Interviewer: The target is RelE, the mRNA-degrading endonuclease of an Actinomycetes RelBE toxin-antitoxin system: MSDERLWRVELTSPAIRDLGRIPPRYASAIVEFLTAVLPIDPPRMGKPMHNELEGLQGARRGDYRVLYRIDQEQNALFVIRIDHCGRIYRTR

The starting nanobody, numbered sequentially, is: EVQLVESGGGLVQAGGSLRLSCAASGSILSSNISRWYRQAPGKQRELVASILNGRFPYYVDSVKGRFTISRDNAENTLYLQMNSLKPEDTAVYYCWDYPGRYGNKGYWGQGTQVTVSS

Folding the sequences together gives this model.
Amino acid sequence: MSDERLWRVELTSPAIRDLGRIPPRYASAIVEFLTAVLPIDPPRMGKPMHNELEGLQGARRGDYRVLYRIDQEQNALFVIRIDHCGRIYRTR
Amino acid sequence: EVQLVESGGGLVQAGGSLRLSCAASGSILSSNISRWYRQAPGKQRELVASILNGRFPYYVDSVKGRFTISRDNAENTLYLQMNSLKPEDTAVYYCWDYPGRYGNKGYWGQGTQVTVSS
């Protein structure tokens, strides 16, 4: 049986660096999410962000949050940042 | 159309190693997500490993430390290095790859049999 429709996942340079700094045991769960969960239905897997993060979606995995933007026309999602929950929200 | 072809399966004794390859037939897939699955007789197909952007692997607990997923983008080939094989690793192994923006579903390979004897 063929897979359901999947969204293309793109990581920005900051997101790549973020993921590379996360300890492997925590990064593994995030990679599972990015490869097996999020691409199925990106709008439903996160929540709309507000204020300076308006237009982005946020999804939590453990103590980390994935910030991404959905592009319907490209059928793609763009991972902007992957960071510890307190760090993302402290910038305001 | 794109076809994925697995190779490198076979019969091996417990503790042994195999290296699986998965190559596209007839064209190059653009992919930022690649996966290996396996299916034992009478069981559901299960994820074994995935790799994002050719750089960030994920492994299920049963294979961590024993299996290594990698992708050679220049050769358009996905690999699974399997070390310290156990009888419970016996299954048909399938590669899966997603072709990018114009294809919105993944493609499955035909499968390659791996049999690990005790």

Designer: All structures and outcomes here are computed predictions, not measurements.

Interviewer: The first trial changes the binder's phenylalanine 56 to tyrosine, in CDR2. Is that an improvement or a regression?

Designer: A predicted regression. Phe56 lies against the target's Leu19, Gly20 and Val31, while the variant has no reliable placement. This greasy patch may accommodate an added hydroxyl poorly.

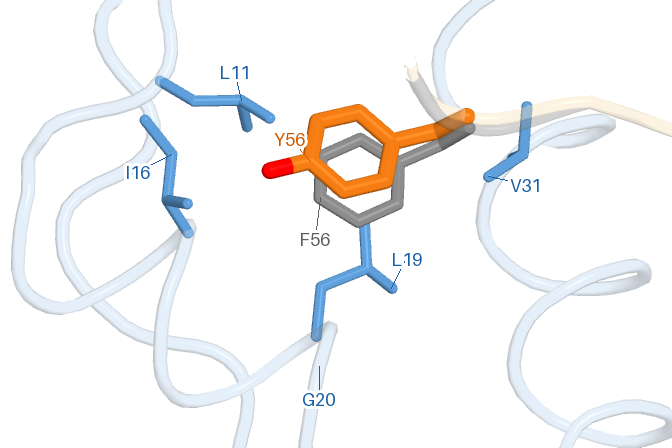
Phenylalanine 56 to tyrosine near the target's Leu19, Gly20 and Val31, with the old side chain gray, the new one orange and target residues blue. Dashes in these pictures mark polar contacts in a single prediction; a bond that most other predictions lack is treated as absent in the text.

Interviewer: How does asparagine 104 to glycine, in CDR3, stack up against the parent?

Designer: Roughly level in predicted binding. Asn104 only grazes the target's Leu6 and Asn75, and glycine hydrogen-bonds to Asn75 through its backbone. The side chain seems to contribute little here.

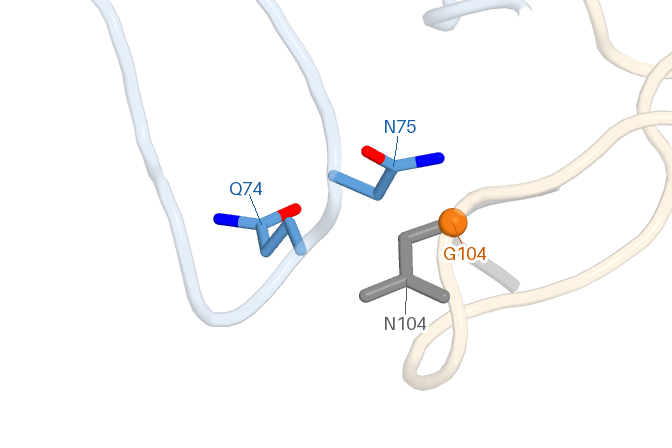
Asparagine 104 to glycine near the target's Gln74 and Asn75, with the old binder overlaid on the new pose.

Interviewer: Would leucine 52 to glycine, in CDR2, be expected to raise or lower binding?

Designer: Lower it sharply, most likely. Leu52 nestles against the target's Leu11, Leu34 and Thr35. Glycine probably leaves that hydrophobic spot unfilled, and the predicted complex becomes uncertain.

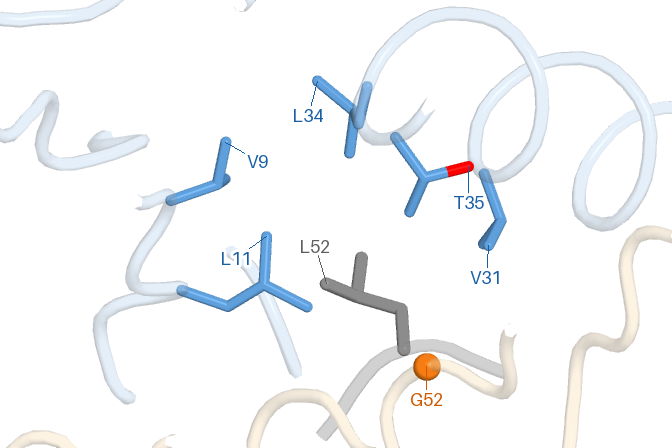
Leucine 52 to glycine near the target's Leu11, Leu34 and Thr35.

Interviewer: Is asparagine 104 to aspartate a gain or a loss?

Designer: A predicted loss, with no dependable pose. Since glycine is tolerated, the trouble may be the new negative charge rather than losing asparagine's faint contacts.

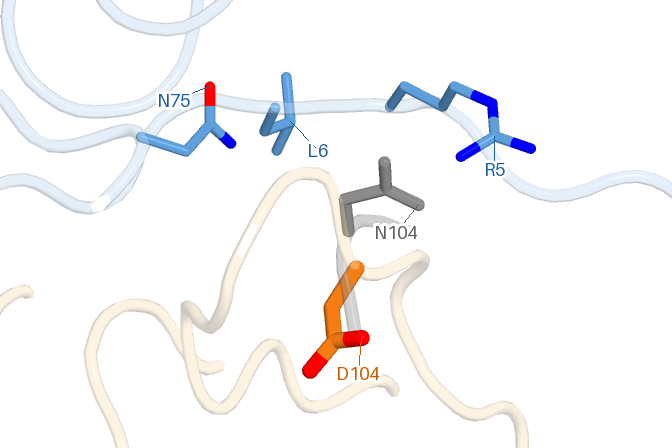
Asparagine 104 to aspartate near the target's Arg5, Leu6 and Asn75.

Interviewer: How does lysine 105 to arginine, in CDR3, compare with the parent?

Designer: About level, as modelled. Both are positive, and neither keeps a lasting contact with the target.

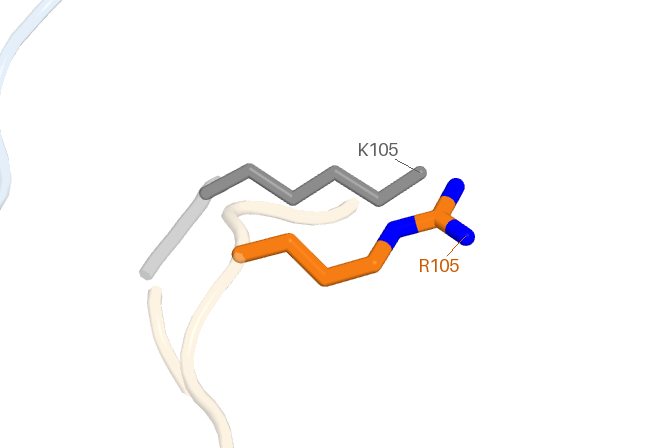
Lysine 105 to arginine, with the old binder overlaid on the new pose and no target residue close enough to draw.

Interviewer: Should arginine 101 to glycine, also in CDR3, raise or lower binding?

Designer: Lower it greatly, by the prediction. Arg101 merely brushes the target's Arg8 and Gln74, yet the variant finds no convincing pose. Those contacts don't explain the drop, though glycine might loosen the loop.

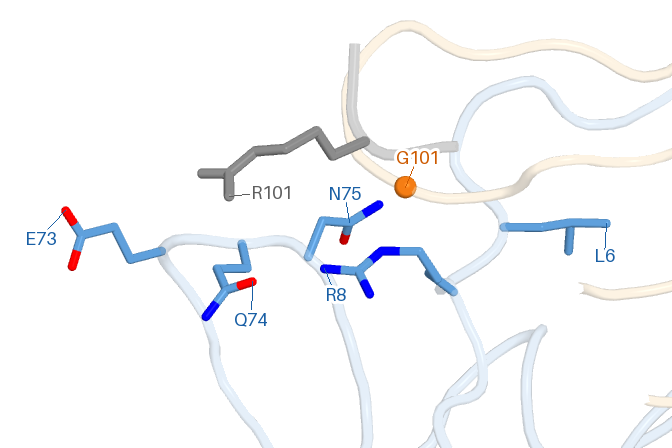
Arginine 101 to glycine near the target's Arg8 and Gln74.

Interviewer: Is leucine 52 to glutamine an improvement or a regression?

Designer: A large predicted regression, with the placement uncertain. Glutamine has similar bulk, but its polar amide presumably suits the target's Leu11 and Leu34 poorly.

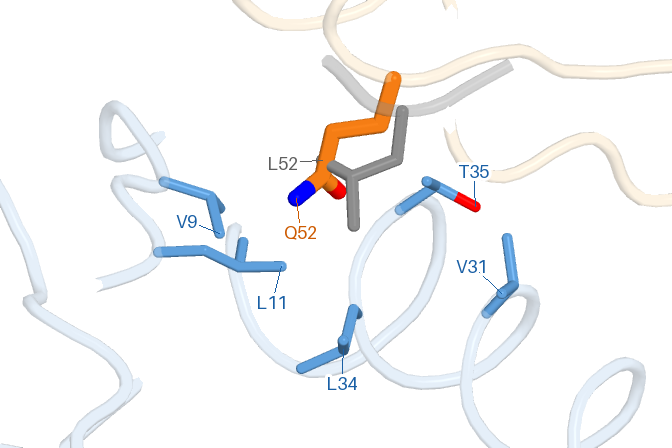
Leucine 52 to glutamine near the target's Leu11, Leu34 and Thr35, with the variant overlaid on the parent's pose.

Interviewer: How does leucine 52 to phenylalanine stack up?

Designer: Far behind in predicted binding, again without a trustworthy pose. The ring is hydrophobic but larger and flatter, so this spot appears to need leucine's shape as well as its greasiness.

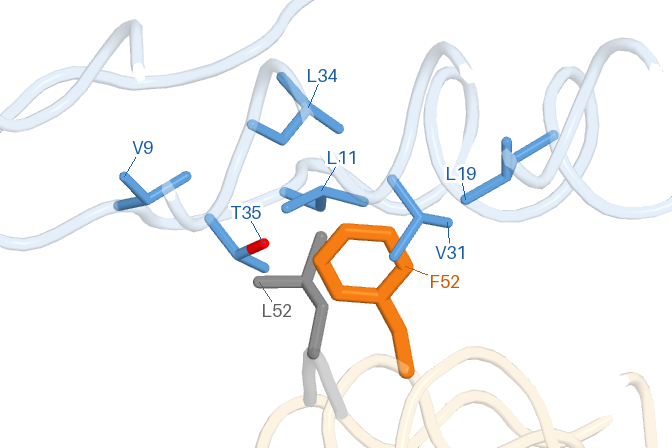
Leucine 52 to phenylalanine near the target's Leu11, Leu34 and Thr35.

Interviewer: Would phenylalanine 56 to isoleucine be expected to raise or lower binding?

Designer: Raise it substantially, most likely, and this becomes the parent. Ile56 keeps the target's Leu19 and Val31 but gives up Gly20. Elsewhere, the binder's Asn32 now touches the target's Arg8, and the binder's Tyr98 meets Trp7 and hydrogen-bonds to Arg8's backbone, while the binder's Ile33 loses Val9. A compact branched side chain may let the whole nanobody seat better than either ring does.

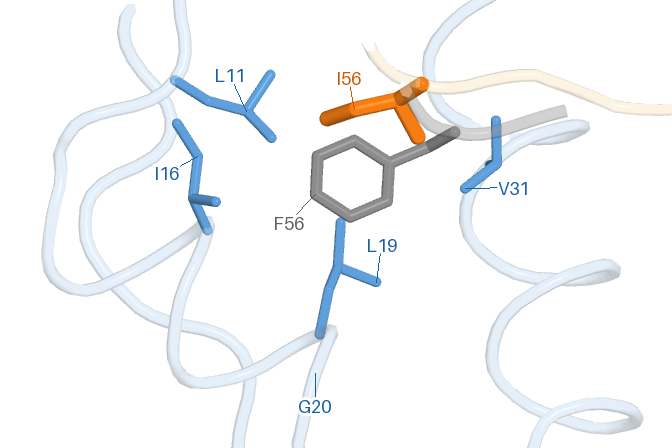
Phenylalanine 56 to isoleucine near the target's Leu19, Gly20 and Val31.

Interviewer: With Ile56 in place, is arginine 101 to threonine a gain or a loss?

Designer: A predicted loss. Both residues just skim the target's Arg8, so the contacts offer no explanation. As with glycine, arginine's length or charge may be missed.

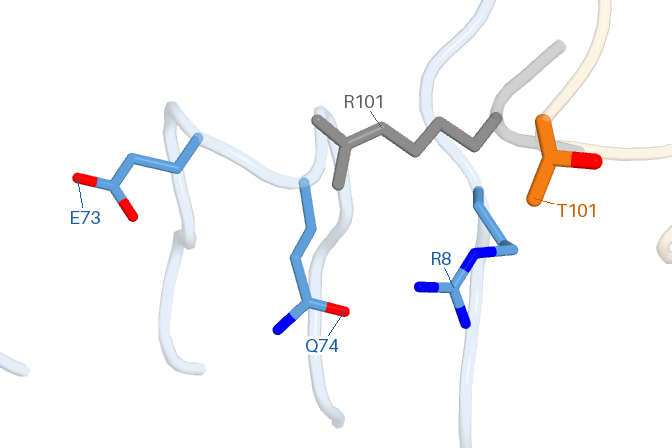
Arginine 101 to threonine near the target's Arg8 and Gln74.

Interviewer: How does tyrosine 59 to aspartate, in CDR2, compare?

Designer: Far behind the parent in the prediction, with no settled pose. Tyr59 hardly reaches the target's Ser28, so its role may be to support the binder's own structure.

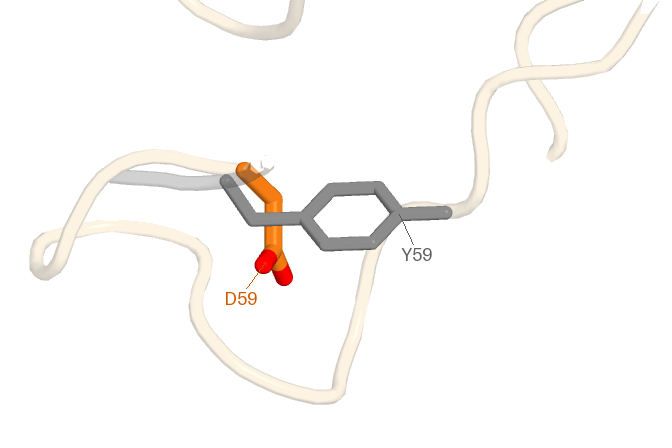
Tyrosine 59 to aspartate, with no target residue close enough to draw.

Interviewer: Should asparagine 104 to arginine raise or lower binding?

Designer: Raise it, most likely, making this the new parent. In the Ile56 design, Asn104 already touches the target's Arg5, pairs backbone to backbone with Leu6 and hydrogen-bonds to Asn75. Arginine keeps all that, rests against Asn75 and adds another hydrogen bond to Leu6's backbone. The binder's Gly100 also gains a backbone hydrogen bond to Arg8. The longer reach apparently outweighs placing a positive charge beside Arg5.

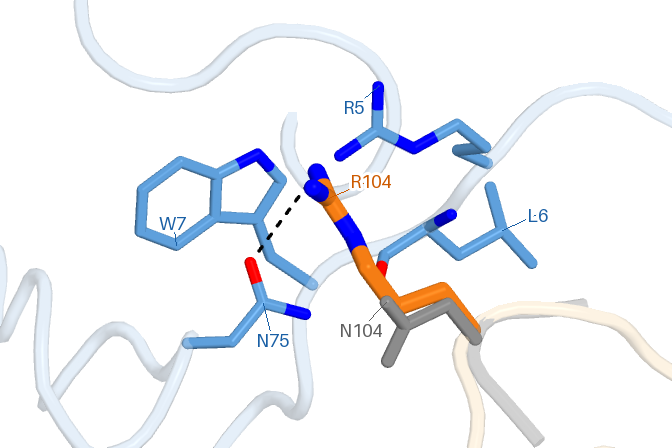
Asparagine 104 to arginine near the target's Arg5, Leu6 and Asn75.

Interviewer: Is proline 57 to threonine, in CDR2, an improvement or a regression?

Designer: A large predicted regression. Either residue only grazes the target's Val31, but over in CDR3, Tyr98 stops leaning on the target's Arg8 and Gly100 loses its bond there. Proline's rigidity may hold CDR2 in a shape that positions the whole binder.

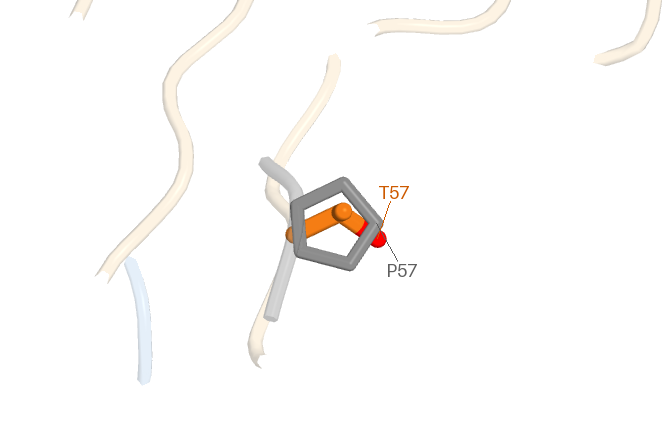
Proline 57 to threonine, with no target residue close enough to draw.

Interviewer: How does arginine 104 to glycine stack up?

Designer: Behind, as modelled. Only the backbone pairing with the target's Leu6 survives, while the second bond to Leu6 and the contacts with Arg5 and Asn75 go. Glycine matches a loosely engaged asparagine in the starting design, but here there seems to be more to lose.

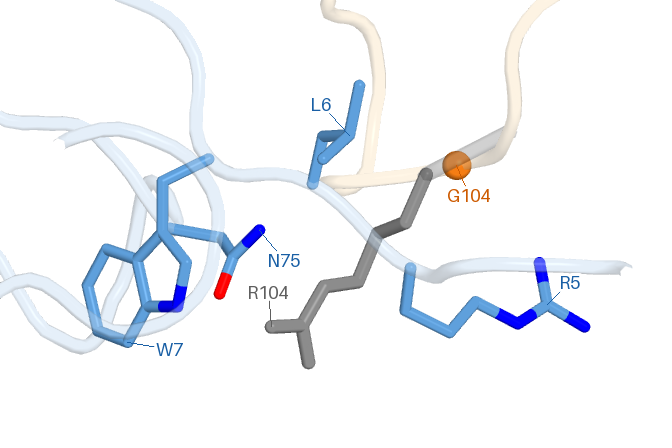
Arginine 104 to glycine near the target's Arg5, Leu6 and Asn75.

Interviewer: Would tyrosine 59 to glutamine be expected to raise or lower binding?

Designer: Lower it, most likely. The faint touch on the target's Ser28 disappears, which seems too little to explain it. As with aspartate, the ring may be missed within the binder.

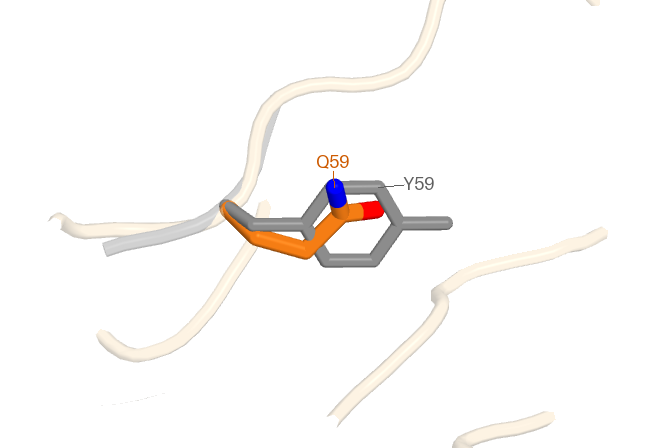
Tyrosine 59 to glutamine, with no target residue close enough to draw.

Interviewer: Is tyrosine 98 to valine, in CDR3, a gain or a loss?

Designer: A large predicted loss. Tyr98 lies along the target's Leu6, Trp7 and Arg8 and hydrogen-bonds to the backbones of Leu6 and Arg8. Valine is probably too short to span that stretch, and no reliable pose emerges.

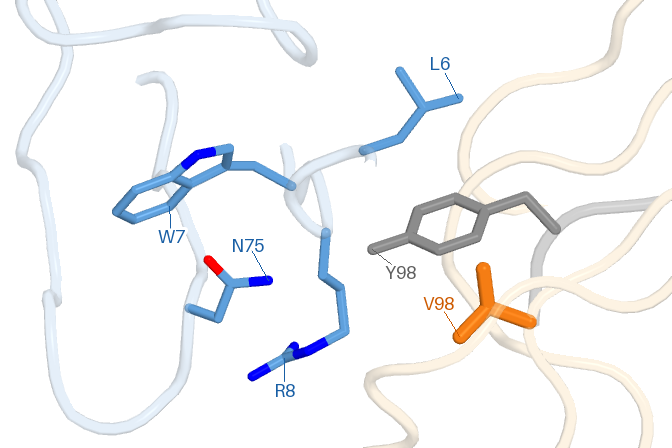
Tyrosine 98 to valine near the target's Leu6, Trp7 and Arg8.

Interviewer: How does tyrosine 98 to leucine compare?

Designer: Far behind in predicted binding. Leucine contacts only the target's Leu6 and makes neither hydrogen bond, and the binder's Arg104 loses its extra bond to Leu6. Hydrophobicity alone appears insufficient.

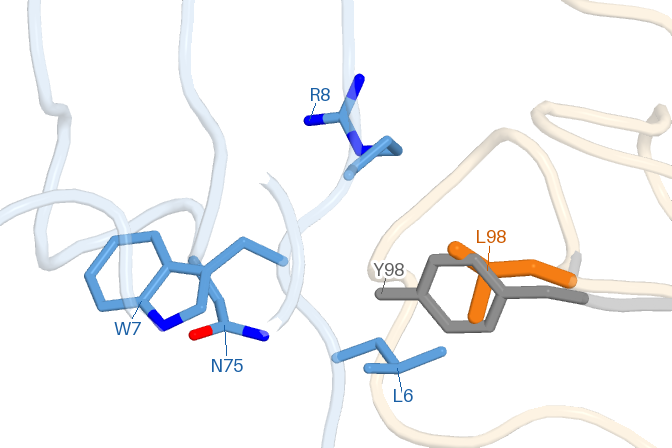
Tyrosine 98 to leucine near the target's Leu6, Trp7 and Arg8.

Interviewer: Should tyrosine 98 to phenylalanine raise or lower binding?

Designer: Raise it, most likely, so it is carried forward. Phe98 forfeits both hydrogen bonds but still covers the target's Leu6, Trp7 and Arg8, and the binder's Asn53 gains a hydrogen bond to Glu10. Alongside valine and leucine, this suggests the flat ring is what counts, while the hydroxyl's bonds may not repay the cost of burying it.

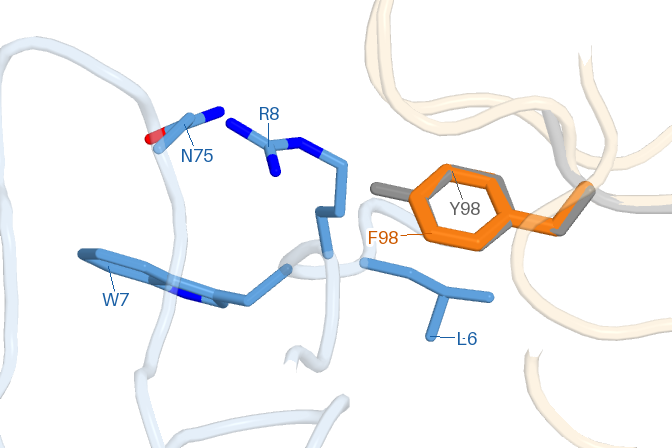
Tyrosine 98 to phenylalanine near the target's Leu6, Trp7 and Arg8.

Interviewer: Which design is best overall?

Designer: The one combining Ile56, Arg104 and Phe98. It has a confidently modelled interface and is predicted to bind far better than the start.

Its sequence is: EVQLVESGGGLVQAGGSLRLSCAASGSILSSNISRWYRQAPGKQRELVASILNGRIPYYVDSVKGRFTISRDNAENTLYLQMNSLKPEDTAVYYCWDFPGRYGRKGYWGQGTQVTVSS

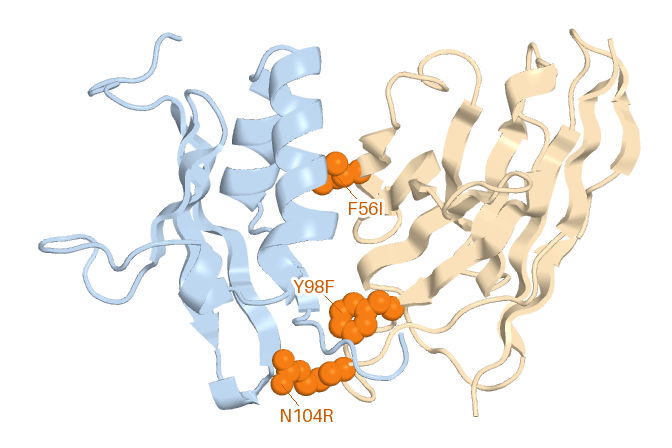
The final complex, with the target pale blue, the binder pale orange and the substituted side chains as orange spheres.

Interviewer: What does this target want from a binder?

Designer: The predictions favor aliphatic side chains in CDR2: leucine at 52 against the target's Val9, Leu11 and Thr35, and isoleucine at 56 against Leu19 and Val31. In CDR3, they favor phenylalanine at 98 along the target's Leu6 to Arg8, arginine at 104 reaching Leu6 and Asn75, and arginine at 101, which in the final model forms a salt bridge with Glu10. The binder's Asn32 and Arg35 bond to the target's backbone, and its Tyr58 and Trp96 add packing, though no trial tests them.

The predictions argue against rings at 52 or 56, a tiny or polar residue at 52, aliphatic residues at 98, and aspartate at 104. They also favor keeping the binder's Pro57 and Tyr59, which seem to matter despite scarcely meeting the target.